# Shaping a minibinder against a homing endonuclease domain

Our target was a DOD-type homing endonuclease domain-containing protein from Candidatus Calditenuaceae archaeon HR02.

Target sequence: MFKKPVDIDRIRPFVEHCERCISMFLRGFCDSEGCVSEDGTITVYNADYKLLTYVIYLLERIGIETTQREPRINRRVGRLFRDTRSGKLYKSRKNVYYIEIWRGFNKRFYEKVGFTIERKRIRLEEYLRRRGLIPTTSPSLFLPTYP

Starting binder: MKKISKEKLFALFAAFLGIYIAVFKNYKYEEFIDAIIKKLKKVDDDDDDDDDNEEAAKELLKLFEKAFSKMKNKDTKEAIKIYIKEFFQ

The two are predicted to dock like this:
Amino acid sequence: MFKKPVDIDRIRPFVEHCERCISMFLRGFCDSEGCVSEDGTITVYNADYKLLTYVIYLLERIGIETTQREPRINRRVGRLFRDTRSGKLYKSRKNVYYIEIWRGFNKRFYEKVGFTIERKRIRLEEYLRRRGLIPTTSPSLFLPTYP
Amino acid sequence: MKKISKEKLFALFAAFLGIYIAVFKNYKYEEFIDAIIKKLKKVDDDDDDDDDNEEAAKELLKLFEKAFSKMKNKDTKEAIKIYIKEFFQ
């Protein structure tokens, strides 16, 4: 029995209420499902293809581009994979898709969305410092500022 | 002490909604989503009374608390704590 995918239309009016709502929705989503690679690439994973398509749209609404126009397959159902943290072997129960934010937009992502999770925020800041996009003496903390 | 504004309330619960939608595997709780959106729409339509906004925020937190209590993701739990601290002080 298939699980019903998220009905985007239920949340769209609220999420798209203003740019701040879009940004905060994306922040919560990326805190949960996003990661920053060593080379600075921000990648977001999810089993719901349509949900990731909506995330691409929201990113575009606030001026952030992804490397591809649609989600790509990361893991196919039935494939074996090893969790790098635990070393345990798992069998994928669902297709898992991903999107990548183009690194040229990392500064804009940092400024408009950001990460609340310190580990992810620090890795993004390390990339931005290496590229000279923020000062090397900048505070390591980034919290949302709202009026 | 200053109360939560309409704008901060919407920002907080946009983030909570982003977390909820990202990590929940079962979306058969359309009633939960509808209840959340209905309460937020009522706040948007009503007068800007900070006391009413704080009460609405408490009610919304109660609804999300039950959903989030089932979460095992450490990052998600940490983010939720920080959001609550930063928006309610």

Every structure here was computed, and every effect on binding is a prediction drawn from the modelled interface, not a measurement.

## 1. F10S and V23D

We began with two binder swaps. F10, in helix 1, lay against target F14 and H17, while loop residue V23 grazed target S32 and E33.

The variant was expected to reduce affinity. Serine only brushed target C21, and aspartate put a negative charge beside target E33. Lost aromatic packing or charge repulsion could have been responsible, and the starting design remained our template, the best so far.

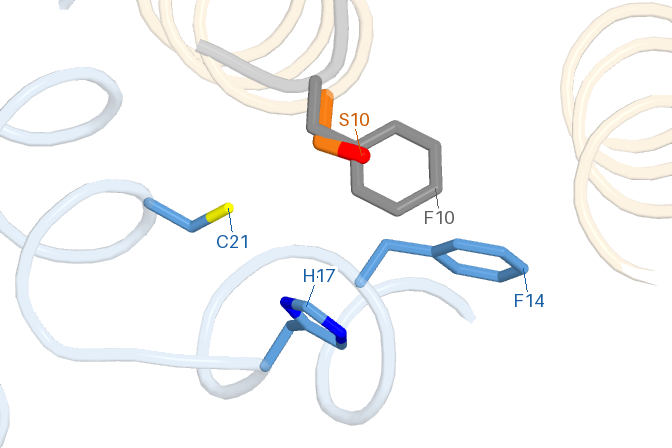
F10S near target F14, H17 and C21, with the old side chain gray, the new one orange and target residues blue. Only one of the repeated predictions is pictured each time, with dashes for its possible hydrogen bonds; some don't hold up in repeat predictions, and the text doesn't count them.

## 2. A14V and E30A

Binder A14, in helix 1, nestled among target F14, C21, M24 and F25. In helix 2, E30 formed a salt bridge with target K4.

Predicted affinity fell. Valine kept only C21 and F25, the salt bridge vanished, and binder L17 lost target F14 and F25. Perhaps the branched valine crowded a tight spot, though we could not separate that from the missing charge.

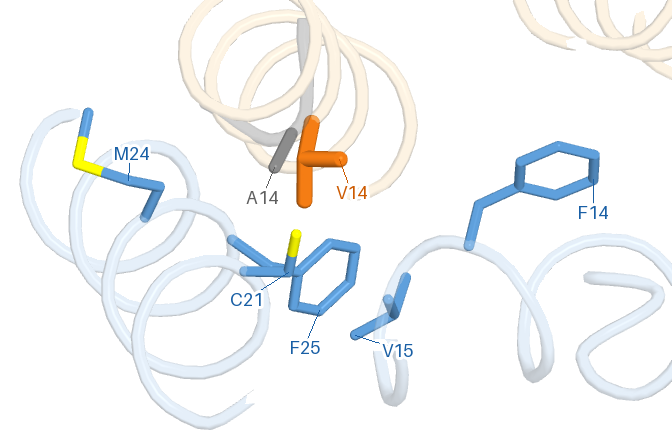
A14V with target F14, C21, M24 and F25.

## 3. A11E

Next came a single swap in helix 1, where binder A11 touched target R20.

No real change in affinity was expected, so the template stayed. Glutamate reached target M24 as well as R20 but formed no salt bridge. Apparently there was room for a longer side chain, with little reward.

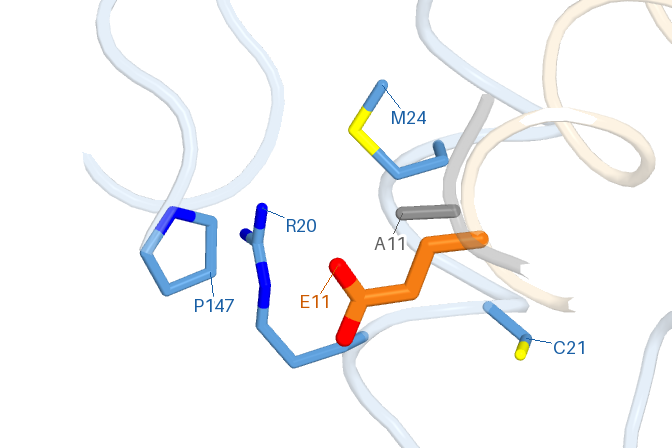
A11E with target R20, C21 and M24.

## 4. L17M, I19L and D75E

In binder helix 1, L17 contacted target I11, F14 and F25, and I19 covered target G28. Over in helix 4, D75 touched target I117 and paired with R119 and K120.

This trio was expected to leave affinity about the same, and was not kept. Methionine held only F25, leucine added S32, and glutamate lost the K120 bridge. Each swap preserved its chemical character, so small gains and losses may have cancelled.

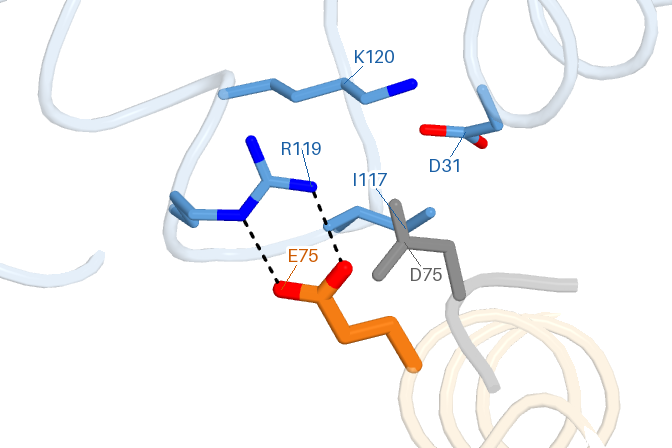
D75E with target I117, R119 and K120.

## 5. F10M, I19K and I21V

All three swaps lay in binder helix 1. F10 met target F14 and H17, I19 met target G28, and I21 met target V6 and L51.

Together they were expected to reduce affinity. Methionine lost F14, although lysine gained a hydrogen bond to S32 and valine added F25 and F29. Binder A14 and L17 also lost target F14, so looser packing around that ring may have outweighed the additions.

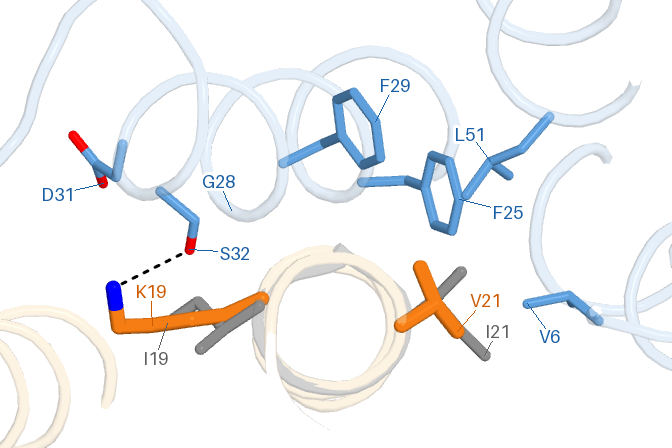
I21V and I19K with target V6, F25, G28, F29, S32 and L51.

## 6. A11E, A15Y and G18A

These swaps ran along one face of binder helix 1. A11 touched target R20, A15 touched target M24, and G18 hardly reached target F25, G28 and F29.

The combination was expected to enhance affinity, and it became the template. Glutamate now made a salt bridge with R20. Tyrosine stretched across target M24, R27 and G28, hydrogen bonding to D31 and T116. Alanine settled against F25, G28 and F29, and it also generally favors helices more than glycine does.

Remember that A11E alone had been neutral. That pointed toward the other two swaps, without telling us how they shared the gain.

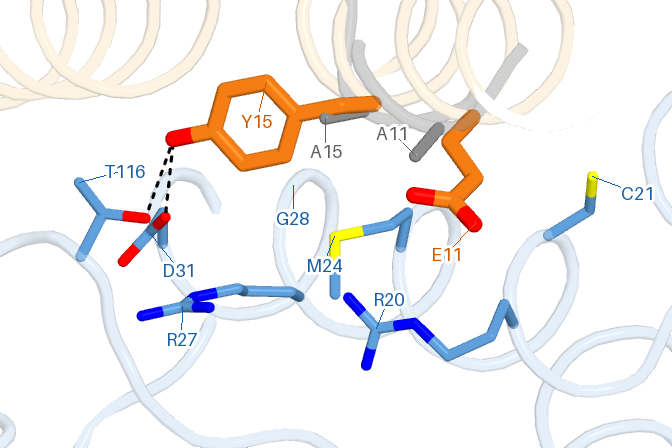
A15Y and A11E with target R20, M24, R27, G28, D31 and T116.

## 7. I19R

Binder I19, in helix 1, still rested on target G28.

With arginine there, expected affinity dropped. Yet the new side chain kept G28, reached target D31 and hydrogen bonded to S32, so the contacts did not explain the loss. Possibly partly burying a charge cost more than the bond returned, which would also fit the earlier results with lysine and leucine.

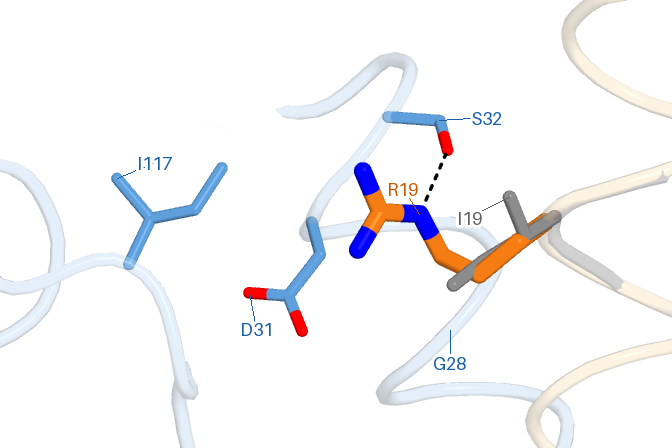
I19R with target G28, D31 and S32.

## 8. A79Q

In helix 4, binder A79 sat against target D31, T116 and I117.

Glutamine was expected to enhance affinity, and we carried it forward. It traded those contacts for target E118, lying against that residue and hydrogen bonding to its backbone. Binder T76 picked up target I117, while D75 lost its bridge to target R119. The longer, neutral amide probably helped by reaching a backbone partner that alanine could not.

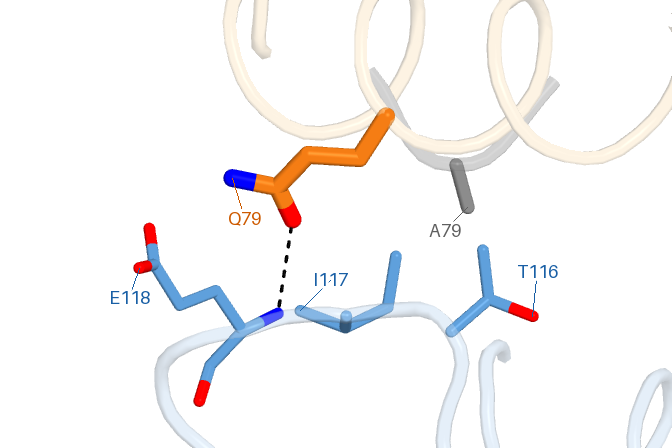
A79Q with target T116, I117 and E118, the old binder overlaid on the new pose.

## 9. F10R and A18G

Back in helix 1, binder F10 now touched only target H17, and A18 fitted against target F25, G28 and F29.

A reduction in affinity was predicted. Arginine kept H17, but glycine made only glancing contact with its three neighbors. Removing the methyl group plausibly left a gap, although the new charge at position 10 may also have mattered.

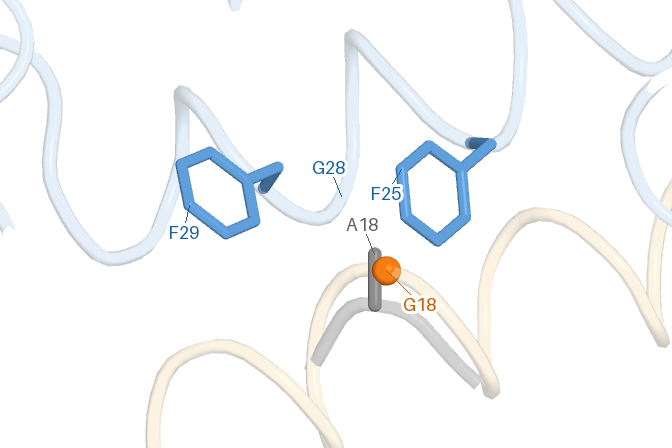
A18G with target F25, G28 and F29.

## 10. I37M and D75N

Binder I37, in helix 2, leaned on target F14. D75, in helix 4, no longer had a stable partner.

This pair was expected to enhance affinity and gave us a new template. Methionine spanned target I11 and F14, binder D44 gained a hydrogen bond to target H17, and asparagine stayed unengaged. The reach of a flexible hydrophobic chain seemed the likelier explanation, but neither swap was tested alone.

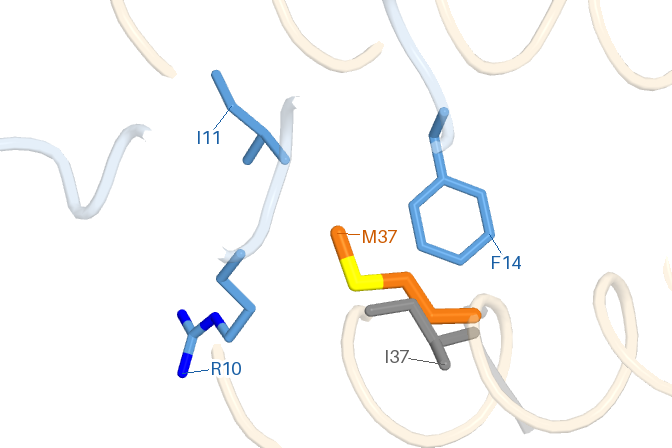
I37M with target R10, I11 and F14.

## 11. L40V

One turn along helix 2, binder L40 also pressed against target F14.

Shortening it was expected to reduce affinity sharply. Valine had no lasting target contact, and the bond from binder D44 to target H17 disappeared. Notice that the residue stayed hydrophobic: what it apparently lacked was leucine's length.

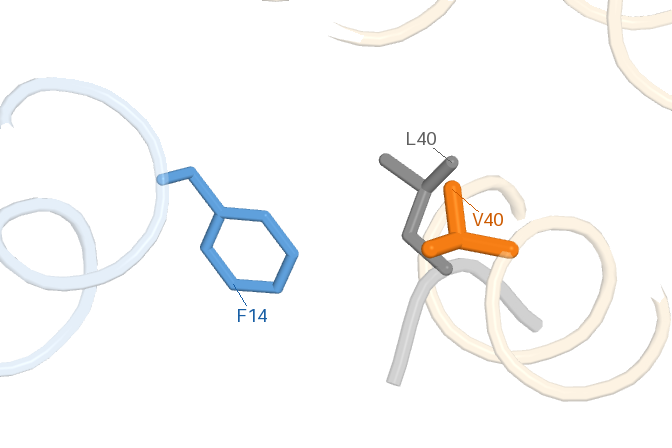
L40V with target F14.

## 12. F10L, E30Y and M37Q

Binder F10 touched target H17. In helix 2, E30 now formed a salt bridge with target R10, and M37 covered target I11 and F14.

The prediction was for lower affinity. Leucine kept H17, tyrosine lay against target D7 and R10 without the bridge, and glutamine lost I11. A polar amide probably suited that hydrophobic patch poorly, though the lost charge pair was another candidate.

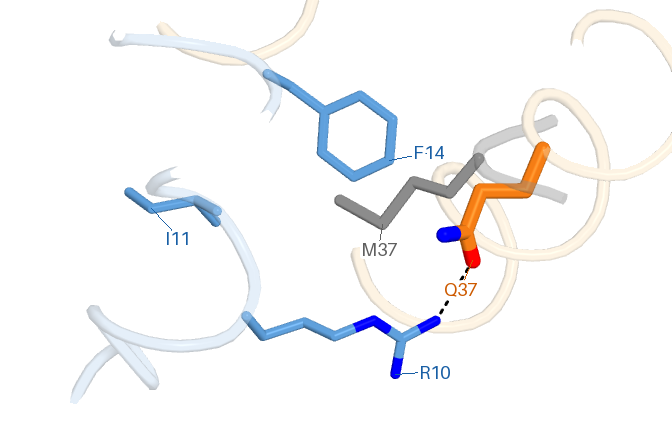
M37Q with target R10, I11 and F14.

## 13. E11A and M37I

Here two binder positions returned to their starting residues. E11 had touched target M24 and paired with R20, while M37 had bridged target I11 and F14.

Expected affinity fell steeply. Alanine stayed in contact but could form no salt bridge, and isoleucine touched target R10 and F14 while missing I11. The D44 bond to target H17 went too. Either reversal could have contributed, since E11 had been neutral only in a setting without its bridge.

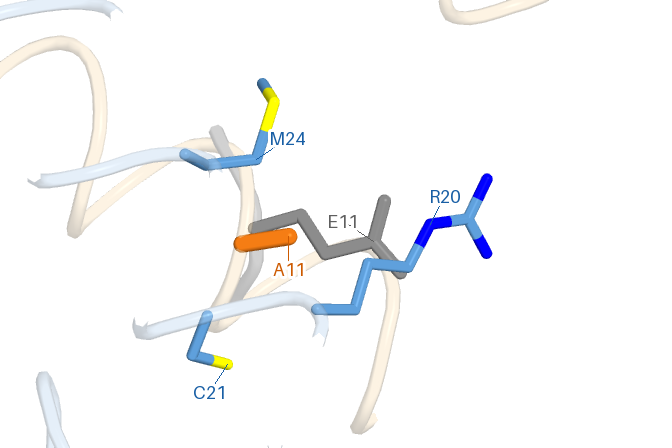
E11A with target R20, C21 and M24.

## 14. L17W and F87L

Binder L17, in helix 1, lay against target I11 and F25. F87, in helix 4, rested on target M24.

These swaps were expected to reduce affinity greatly. Tryptophan kept only I11, and leucine had no steady partner. One side chain may have been too bulky and the other too short.

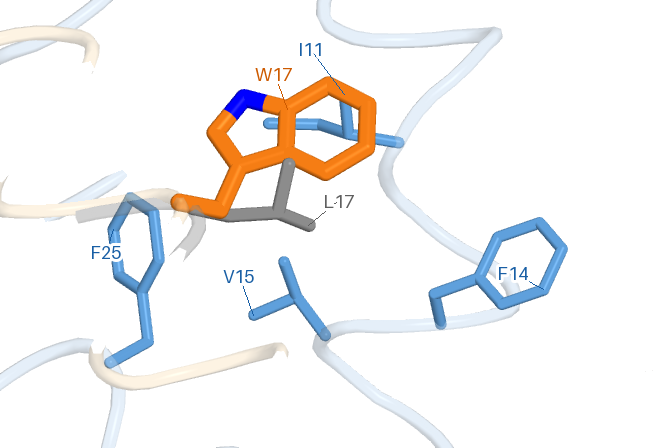
L17W with target I11, F14, V15 and F25.

## 15. Y15H

Binder Y15 reached from helix 1 across target M24, R27 and G28 to hydrogen bond with D31 and T116.

Histidine brought a large predicted loss of affinity. Only the M24 contact survived, and both hydrogen bonds went. This single swap told us that a polar ring was not enough; the site seemed to need tyrosine's length and terminal hydroxyl.

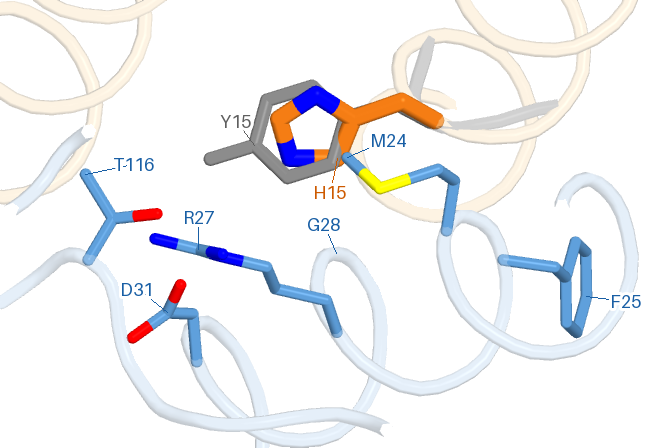
Y15H with target M24, R27, G28, D31 and T116.

## 16. F10W, Y27W and T76I

These binder swaps were widely spread. F10 in helix 1 touched target H17, loop residue Y27 touched target K4 and V6, and T76 in helix 4 touched target I117.

Affinity was expected to be much reduced. W10 added target F14 and I76 kept I117, but W27 lost its partners. Binder Q79 and F87 also lost packing against target E118 and M24, respectively. The added bulk may have unsettled helix 4, though no single cause stood out.

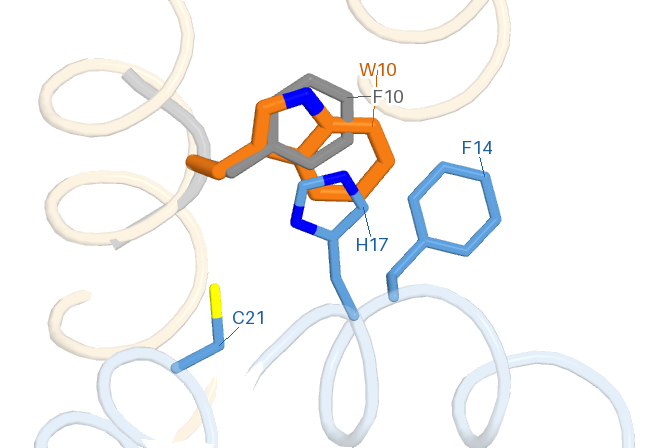
F10W with target F14, H17 and C21.

## 17. F10N and A14V

In helix 1, binder F10 contacted target H17, and A14 contacted target C21.

The pair was expected to reduce affinity markedly. Asparagine touched C21 and bonded to the backbone of target F14, while valine met target F14, V15, C21, M24 and F25. So why the loss? Binder K41 and D44 lost their hold on target F14 and H17, suggesting that the new fit came at helix 2's expense.

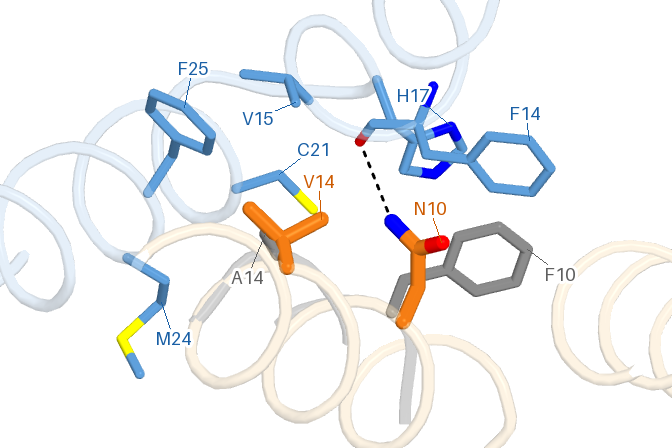
A14V and F10N with target F14, V15, H17, C21, M24 and F25.

## 18. Y15A and M37I

Binder Y15 lay across target M24, R27 and G28 and bonded to D31 and T116. M37 covered target I11 and F14.

Restoring both starting residues was predicted to cost a great deal of affinity. Alanine kept only M24, isoleucine lost I11, and the binder shifted, breaking the hydrogen bonds from its D44 and Q79. This fitted a role for tyrosine as an anchor, although both swaps may have contributed.

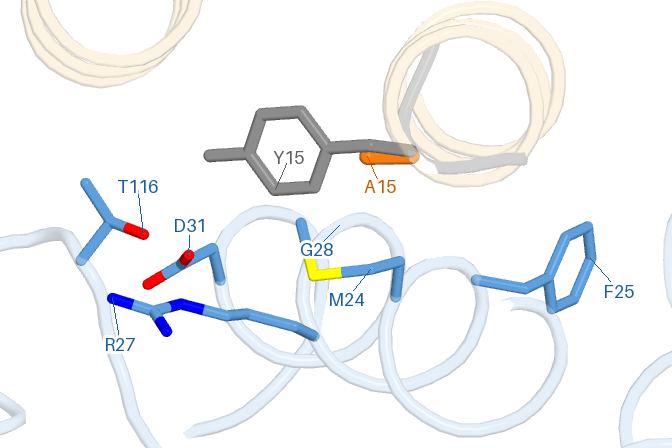
Y15A with target M24, R27, G28, D31 and T116.

## 19. Y27N

Binder Y27, in the loop after helix 1, lay against target K4 and V6.

Expected affinity was essentially unchanged, and the template stood. Asparagine touched target K3 instead. The aromatic contact near the target's N-terminus therefore appeared dispensable.

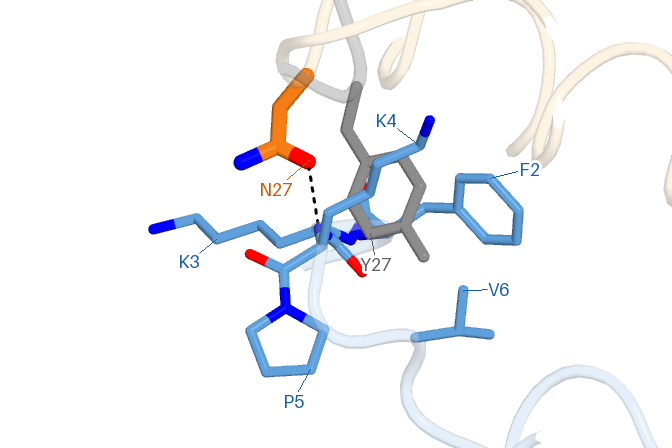
Y27N with target K3, K4 and V6.

## What this target wants

The best design was variant 10, carrying A11E, A15Y, G18A, I37M, D75N and A79Q. It had a confidently modelled interface and was expected to bind far more strongly than the start.

Final binder: MKKISKEKLFELFAYFLAIYIAVFKNYKYEEFIDAIMKKLKKVDDDDDDDDDNEEAAKELLKLFEKAFSKMKNKNTKEQIKIYIKEFFQ

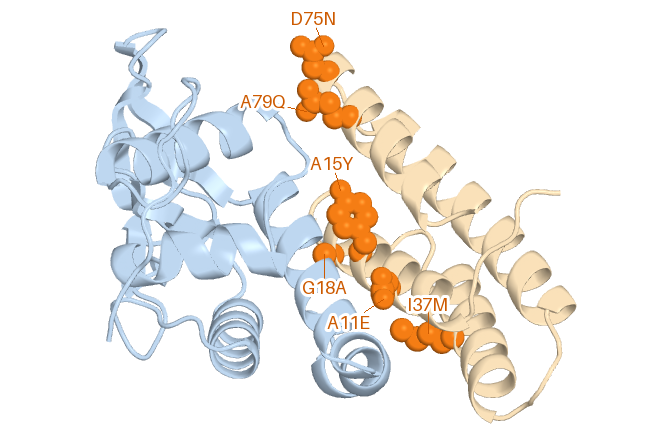
The final complex, with the target pale blue, the binder pale orange and side chains that differ from the start as orange spheres.

Single swaps gave the clearest lessons. The predictions favored tyrosine at binder position 15, reaching target D31 and T116; leucine at 40, long enough to meet target F14; and glutamine at 79, bonding to the backbone of target E118.

With less certainty, because the swaps came in groups, they favored alanine at binder positions 14 and 18, leucine or methionine at 17, and methionine at 37, all facing the target's hydrophobic surface around I11, F14, C21 and F25. Phenylalanines at binder positions 10 and 87 and glutamates at 11 and 30, paired with target R20 and R10, also seemed worth keeping. Binder position 27 tolerated a small polar residue.

The predictions argued against shortening binder residues 15 and 40, placing a positive charge at 19, and probably adding bulk at 14 or 17. Overall, they favored hydrophobic side chains of the right length, flanked by polar groups that could reach a specific partner.